Substitutions in a nanobody against a pufferfish pyrin domain-containing protein

Target, the pyrin domain-containing protein of Takifugu rubripes: ASPTPPDILLNVLEHLTEDEFDKFKFYLKDPAGMGGFNPINEGQIDKKKRTVIVDLMVKAYKDQGAVEVTQKILEKIPRNDILQNLSAVSSDPEGQFLF

Starting nanobody (VHH): QVQLVESGGGLVQPGGSLRLSCAASGFTSGIYVMSWVRQAPGEGFEWVSSIFLGGTTRDGDSAKGRFTTSRDDAKNTLYLQMSNLQPEDTGVYYCATVEFLRGGGLRESWGQGTQVTVSS

The predicted pose of the binder on its target:
């Protein structure tokens, strides 16, 4: 099947080293800097693999929220290079994705 | 917004090969996924393959073993090398992209397509 937003997020997290992924999980549970998103509970995050973290984010924030949270956290690690220069701010909350 | 132009289609005999190109222009920063999608006459769209930024590929059933997808990030150009083409591969081949947007959005863009015809 064509890539979905969760597939894209998993690919993004797979670019992180283990130390960077530990930082990603740290920021995901940190209420400061989540920009209004509720942090995911530490018990759900600790020692979880990248696939589980993607699933948790999508369940908690939906596709668009999970993408936004991921962008915010990549800025803090930092690893902005993974997403490179971003285009315009989205005005369409869901957009269309590949089939 | 990204503009996509496919090229390289044409008429080819069964068993033949073609190389399709898709040139992305305009504002091309943030293109994370580039994909090939095709539409046979009278049919719906079929996903052929995708390539992520960094080079990881994912192939649909029609592409496995016969088609190779690559991208040249310096040129923002997507390629599809097709081999052992058969009449059922006939159709319009589209390039599609997914961009990450500030604020958490994803945006999908499509090219105009290039015709591939496999016929004796």

The site combined the target's N-terminal segment, helical surface around Ile8 and Val67, and its C-terminal tail. The nanobody's framework and CDR2 covered the N-terminus, CDR1 lay against Ile8 and Val12, and CDR3 reached Val67, Gln71 and the tail. Residues are numbered sequentially along each chain, without an antibody scheme.

All structures and binding effects here were computed, and none has been tested experimentally. Each mutant was compared with the template, the best design up to that point.

1. With R102G/L106R/E108L in the sequence, predicted affinity was much lower. No reliable pose emerged. The binder's Arg102 had rested on target Leu86 and Val89, Leu106 on Pro5 and Val67, and Glu108 on the tail, hydrogen bonding to the Leu98 backbone. Losing that bond, or putting a charge against nonpolar surface, may have contributed.

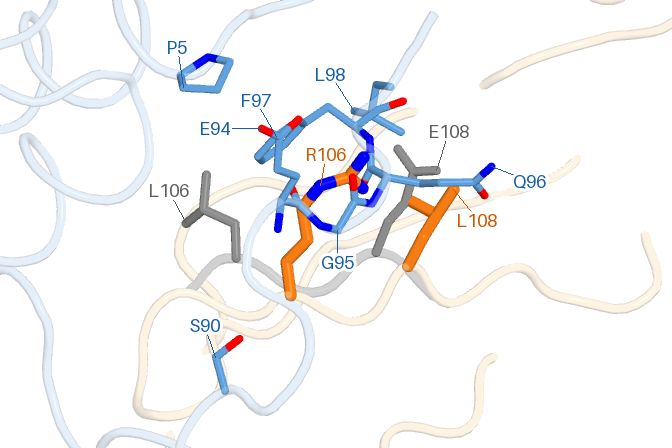
L106R/E108L overlaid on the template pose near target Pro5 and Gln96 to Leu98, with old side chains gray, new ones orange and target residues blue. Dashes in these pictures mark polar contacts in a single prediction; the text goes by what most predictions agree on, which may be fewer bonds.

2. The G30F/G103R/E108L change hurt predicted binding badly. The complex could not be modeled with confidence. Two binder glycines that had grazed the target, Gly30 at Leu83 and Gly103 near Gln64, became bulky, and leucine again could not supply Glu108's side-chain hydrogen bond.

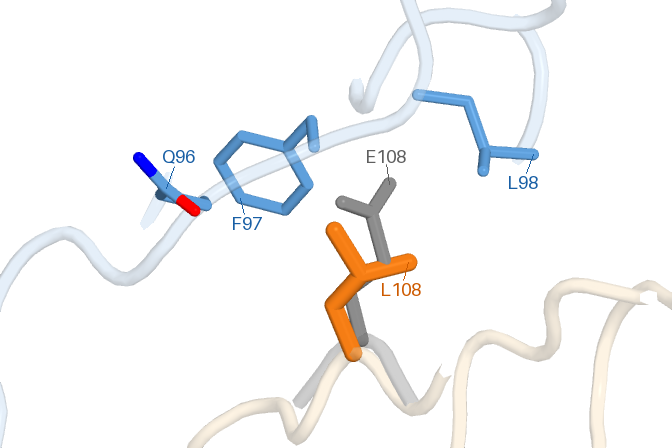
E108L overlaid on the template pose beside target Gln96, Phe97 and Leu98.

3. For mutant S35Y/G54Q, computed affinity fell far below the template's. The binder's Ser35 had made no consistent contact and Gly54 only brushed target His15, so lost contacts do not explain the uncertain pose. Both positions may have lacked room.

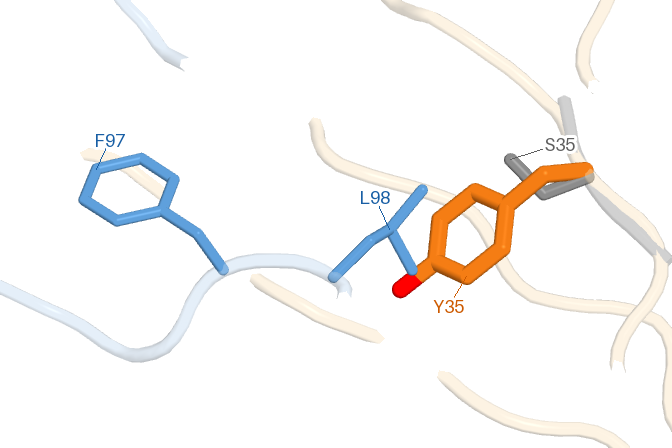
S35Y overlaid on the template pose near target Phe97 and Leu98.

4. Once L53H/V98L/F100T was introduced, expected affinity dropped sharply. No dependable pose remained. The binder's Phe100 had bridged target Ile8 and Val67, a hydrophobic span that threonine is probably too short to cover. The changes at Val98, against target Leu98, and at peripheral Leu53 could also have mattered.

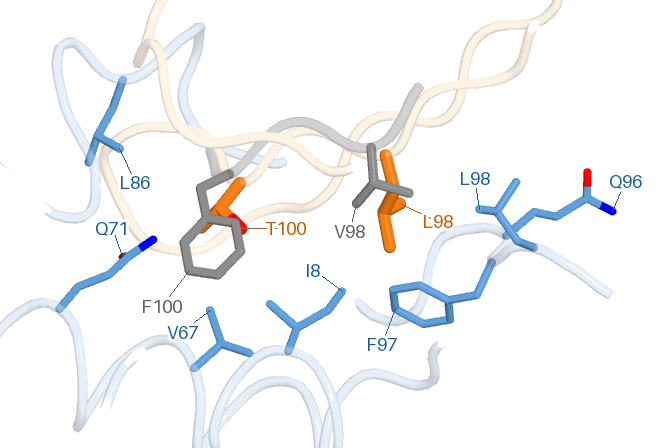
F100T/V98L overlaid on the template pose near target Ile8, Val67 and Leu98.

5. The S50R/F100L change hurt predicted binding. Its pose was uncertain. Arginine may have crowded target Pro3, against which the binder's small Ser50 had sat, while leucine kept position 100 hydrophobic but gave up the flat ring.

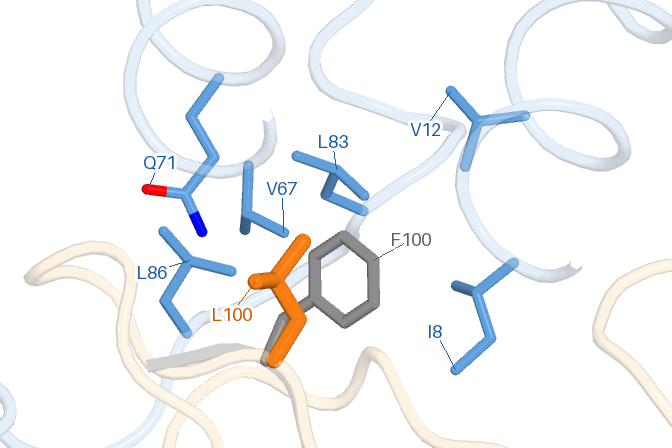
F100L overlaid on the template pose among target Ile8, Val12 and Val67.

6. Mutant G30F/F52W/G103S had greatly decreased predicted affinity. It found no convincing placement. The binder's Phe52 had fitted against target Pro3, Ile8 and Asn11, where an indole might be too wide, although either glycine substitution could share the blame.

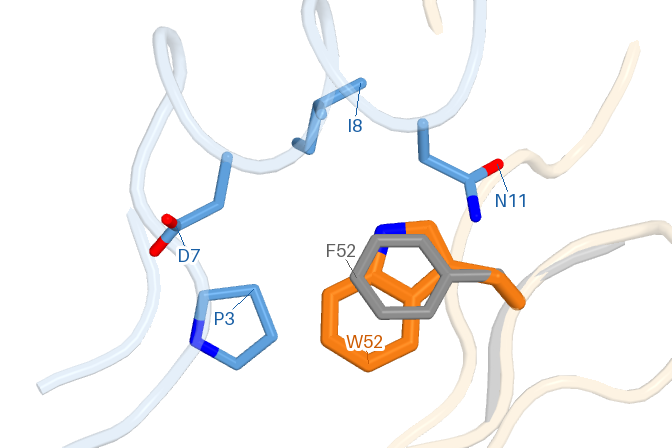
F52W overlaid on the template pose beside target Pro3, Asp7, Ile8 and Asn11.

7. With R58V/L101Q/E108F in place, computed affinity was far lower. The pose was unresolved. Valine could reproduce neither the salt bridge from binder Arg58 to target Asp7 nor its hydrogen bond to the Ala1 backbone. Glu108's carboxylate also went, and Leu101, which had lain on target Ser87 and Ser90, became polar.

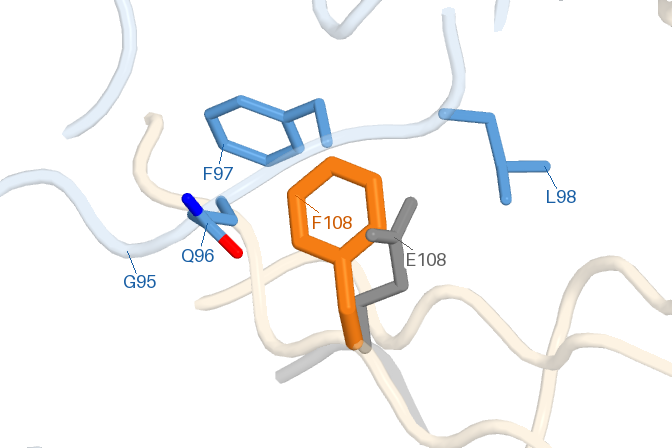
E108F overlaid on the template pose beside target Gly95 to Leu98.

8. The F27L/G105L change helped predicted binding greatly. The binder's Leu105 lay against target Gln64, which glycine had only skimmed, and Leu27 just reached Ser87, whereas Phe27 had no stable contact. Elsewhere, binder Leu53 gained a backbone hydrogen bond to Asn11 and contact with His15, and Val98 met Ile8. This suggested a snugger fit overall, without separating the two substitutions. The mutant became the template.

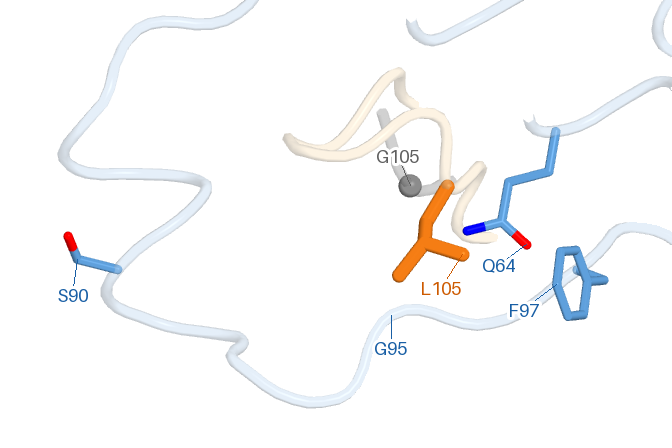
G105L with target Gln64, Ser90, Gly95 and Phe97.

9. For mutant G30F/F52W/F100L, predicted affinity decreased steeply. No credible pose was found. The binder's Phe52 had covered target Pro3, Asp7 and Asn11, and Phe100 had covered Ile8, Val12 and Val67. Reshaping both while adding bulk at position 30 plausibly spoiled the fit.

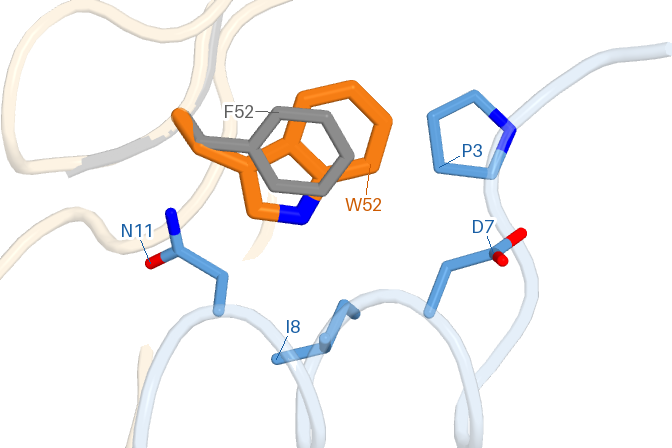
F52W overlaid on the template pose against target Pro3, Asp7, Ile8 and Asn11.

10. Once L27G/V98S was in the sequence, expected affinity was essentially unchanged. The binder lost Leu27's faint touch on target Ser87 and Val98's contact with Ile8, so neither seemed important. The template stayed as it was.

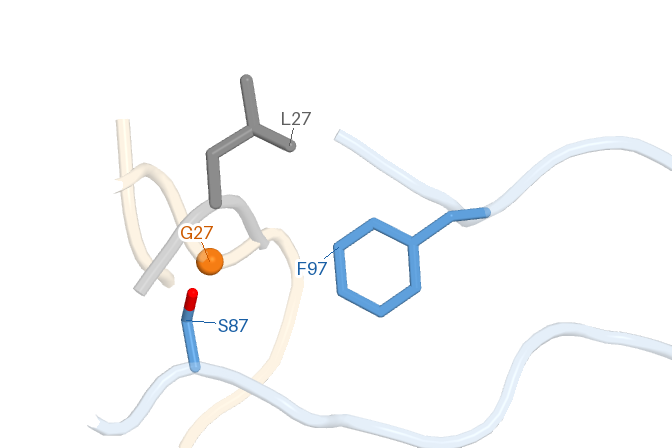
L27G near target Ser87 and Phe97, with the old binder superposed on the new pose.

11. The L27F/G30A/R107S change improved predicted binding. The pose shifted, and the binder's restored Phe27 now met target Leu98, a good hydrophobic pairing. Ala30 grazed Asn85 instead of Leu83 and Gln84, position 107 still had no regular partner, and Val98 left Ile8. The gain could not be assigned to one substitution, and all three were carried forward.

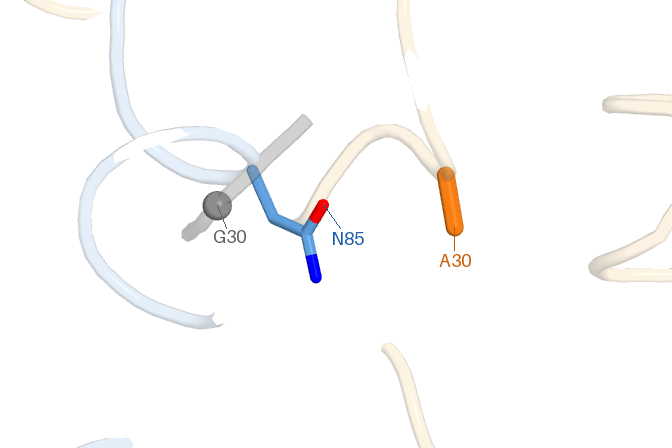
G30A near target Asn85, with the old binder superposed on the new pose.

12. Mutant I31L/V33I/F52W fell well below the template in computed affinity. Its placement was unreliable. The binder's Val33 and Phe52 had both touched target Ile8, so enlarging them together may have overfilled that space. Ile31 had made no lasting contact.

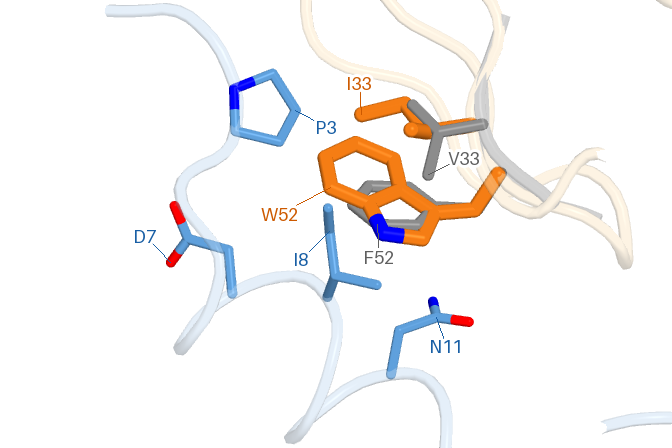
F52W/V33I overlaid on the template pose near target Pro3, Ile8 and Asn11.

13. With L53P/G54S/L105P, predicted affinity was much lower. No clear pose survived. The binder's Leu53 backbone had been hydrogen bonded to target His15, which Gly54 also brushed, and Leu105 had rested on Gln64. Proline lacks an amide hydrogen and restricts the backbone, so it could have distorted either loop.

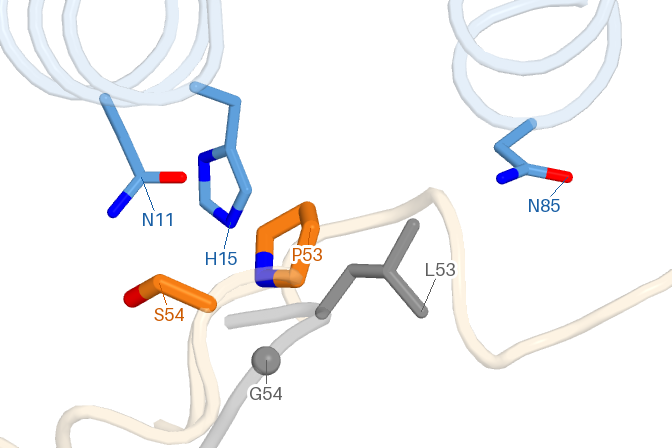
L53P/G54S overlaid on the template pose near target Asn11, His15 and Asn85.

14. The F100W/L106I/S107L change hurt predicted binding severely. In a shifted pose, the binder's Trp100 kept target Ile8 and Val67 and added Val12 and Gln71. Ile106 met Val67 and Phe99 where leucine had skimmed Pro5, and Leu107 reached Gln96, while Leu53 lost its bond to His15. These mostly broader contacts do not explain the decline.

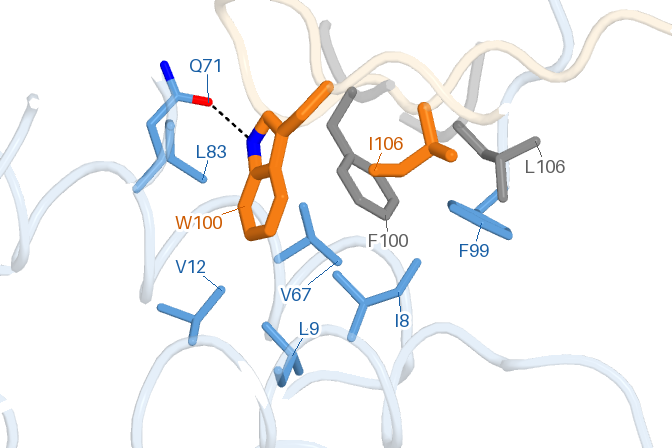
F100W/L106I among target Ile8, Val12, Val67, Gln71 and Phe99.

15. For mutant V98T/G103H/S107R, predicted affinity increased. With another shift in pose, the binder's restored Arg107 formed a salt bridge to target Asp92, a partner it had lacked earlier. His103 kept glycine's backbone hydrogen bond to Gln64, and Thr98, like valine, only grazed Ile8. Binder Arg58 gained Pro3, Phe100 gained Leu83 and Leu106 gained Val67, though Leu53's bond to His15 went. The charge pair and added packing may both have helped, and this became the template.

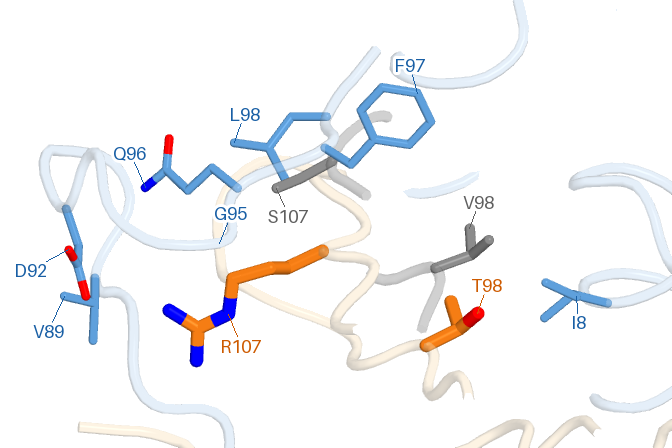
S107R/V98T with target Ile8, Asp92 and Gly95 to Leu98.

16. Once S29D/Y32W/L106D was introduced, expected affinity was far lower. The model gave no trustworthy pose. The binder's Tyr32 had contacted target Ile8, Val12 and Leu83 and hydrogen bonded to Asn11, an arrangement tryptophan probably could not copy. Aspartate was also an unlikely match for Leu106's nonpolar partners, Pro5, Val67 and Phe99. Ser29 had been marginal.

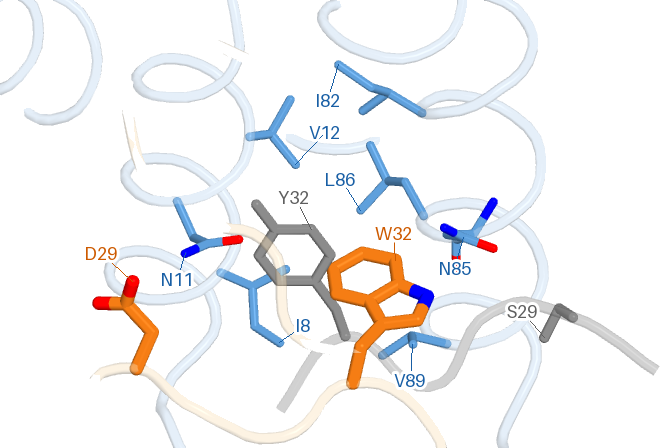
Y32W/S29D near target Ile8, Asn11, Val12 and Asn85.

17. The F52L/R102L/G104L change greatly weakened predicted binding. The nanobody docked differently. Its Leu102 took over Phe52's place on target Pro3, Ile8 and Asn11, while Leu52 moved to Ser90 and Pro93. Leu104 lay on Val12, His15 and Ile82, with a backbone bond to Asn85 replacing glycine's bond to Gln71. The new leucines apparently supported only an inferior arrangement.

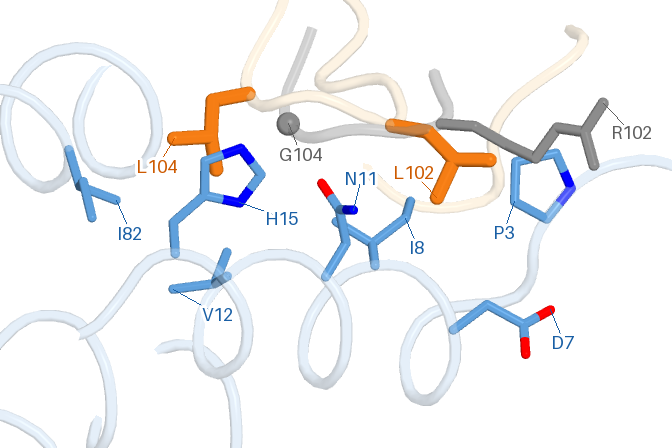
G104L/R102L near target Pro3, Ile8, Val12 and His15, with the old binder superposed on the new pose.

18. Mutant F100Y/R102I/G104W showed a large decrease in computed affinity. It had no well-defined pose. Tyrosine added a hydroxyl where the binder's Phe100 had sat among target Ile8, Val12, Val67 and Leu83, and tryptophan may have obstructed Gly104's backbone approach to Gln71. Arg102 had made only glancing contact.

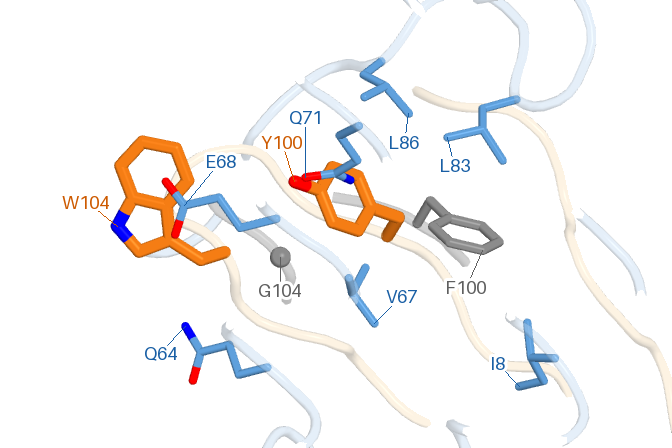
G104W/F100Y overlaid on the template pose near target Ile8, Val67, Gln71 and Leu83.

The best design was mutant 15, with a confidently modeled interface and predicted binding far better than the start. Positions 27 and 107 had reverted, leaving G30A/V98T/G103H/G105L as the net change.

Final nanobody: QVQLVESGGGLVQPGGSLRLSCAASGFTSAIYVMSWVRQAPGEGFEWVSSIFLGGTTRDGDSAKGRFTTSRDDAKNTLYLQMSNLQPEDTGVYYCATTEFLRHGLLRESWGQGTQVTVSS

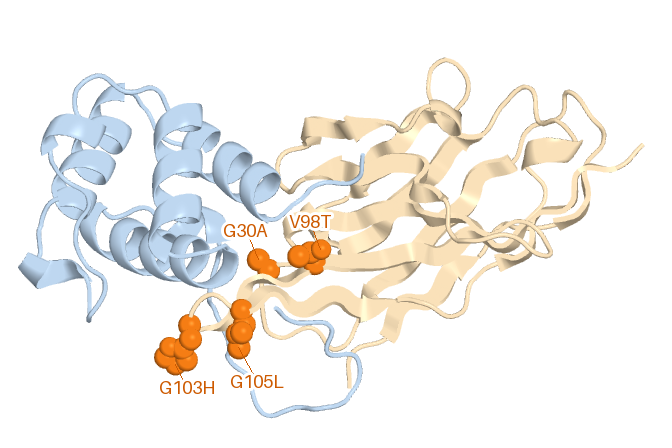
The final complex, with the target pale blue, the binder pale orange and side chains differing from the start as orange spheres.

The predictions favored a binder that covered the target's hydrophobic patch around Ile8 with closely fitted side chains: Phe100 across Ile8, Val12, Val67 and Leu83, Tyr32 alongside with its hydrogen bond to Asn11, and Val33 and Phe52 on Ile8. Binder Trp47 and a small residue at 50 suited the target's N-terminus. At the edges, the models favored arginines at 58 and 107 opposite Asp7 and Asp92, leucines at 105 and 106 against Gln64 and the Pro5, Val67 and Phe99 surface, and Glu108 beside the tail. CDR3 was best left free to make backbone hydrogen bonds from 101 and 104 to Gln71 and from 103 to Gln64, with glycine at 104.

The predictions disfavored replacing Phe52, Phe100 or Arg102, bulk at 30 or 104, charge at 106, hydrophobic residues at 108, and proline at 53 or 105. Because substitutions always came in combination, these preferences remain inferences.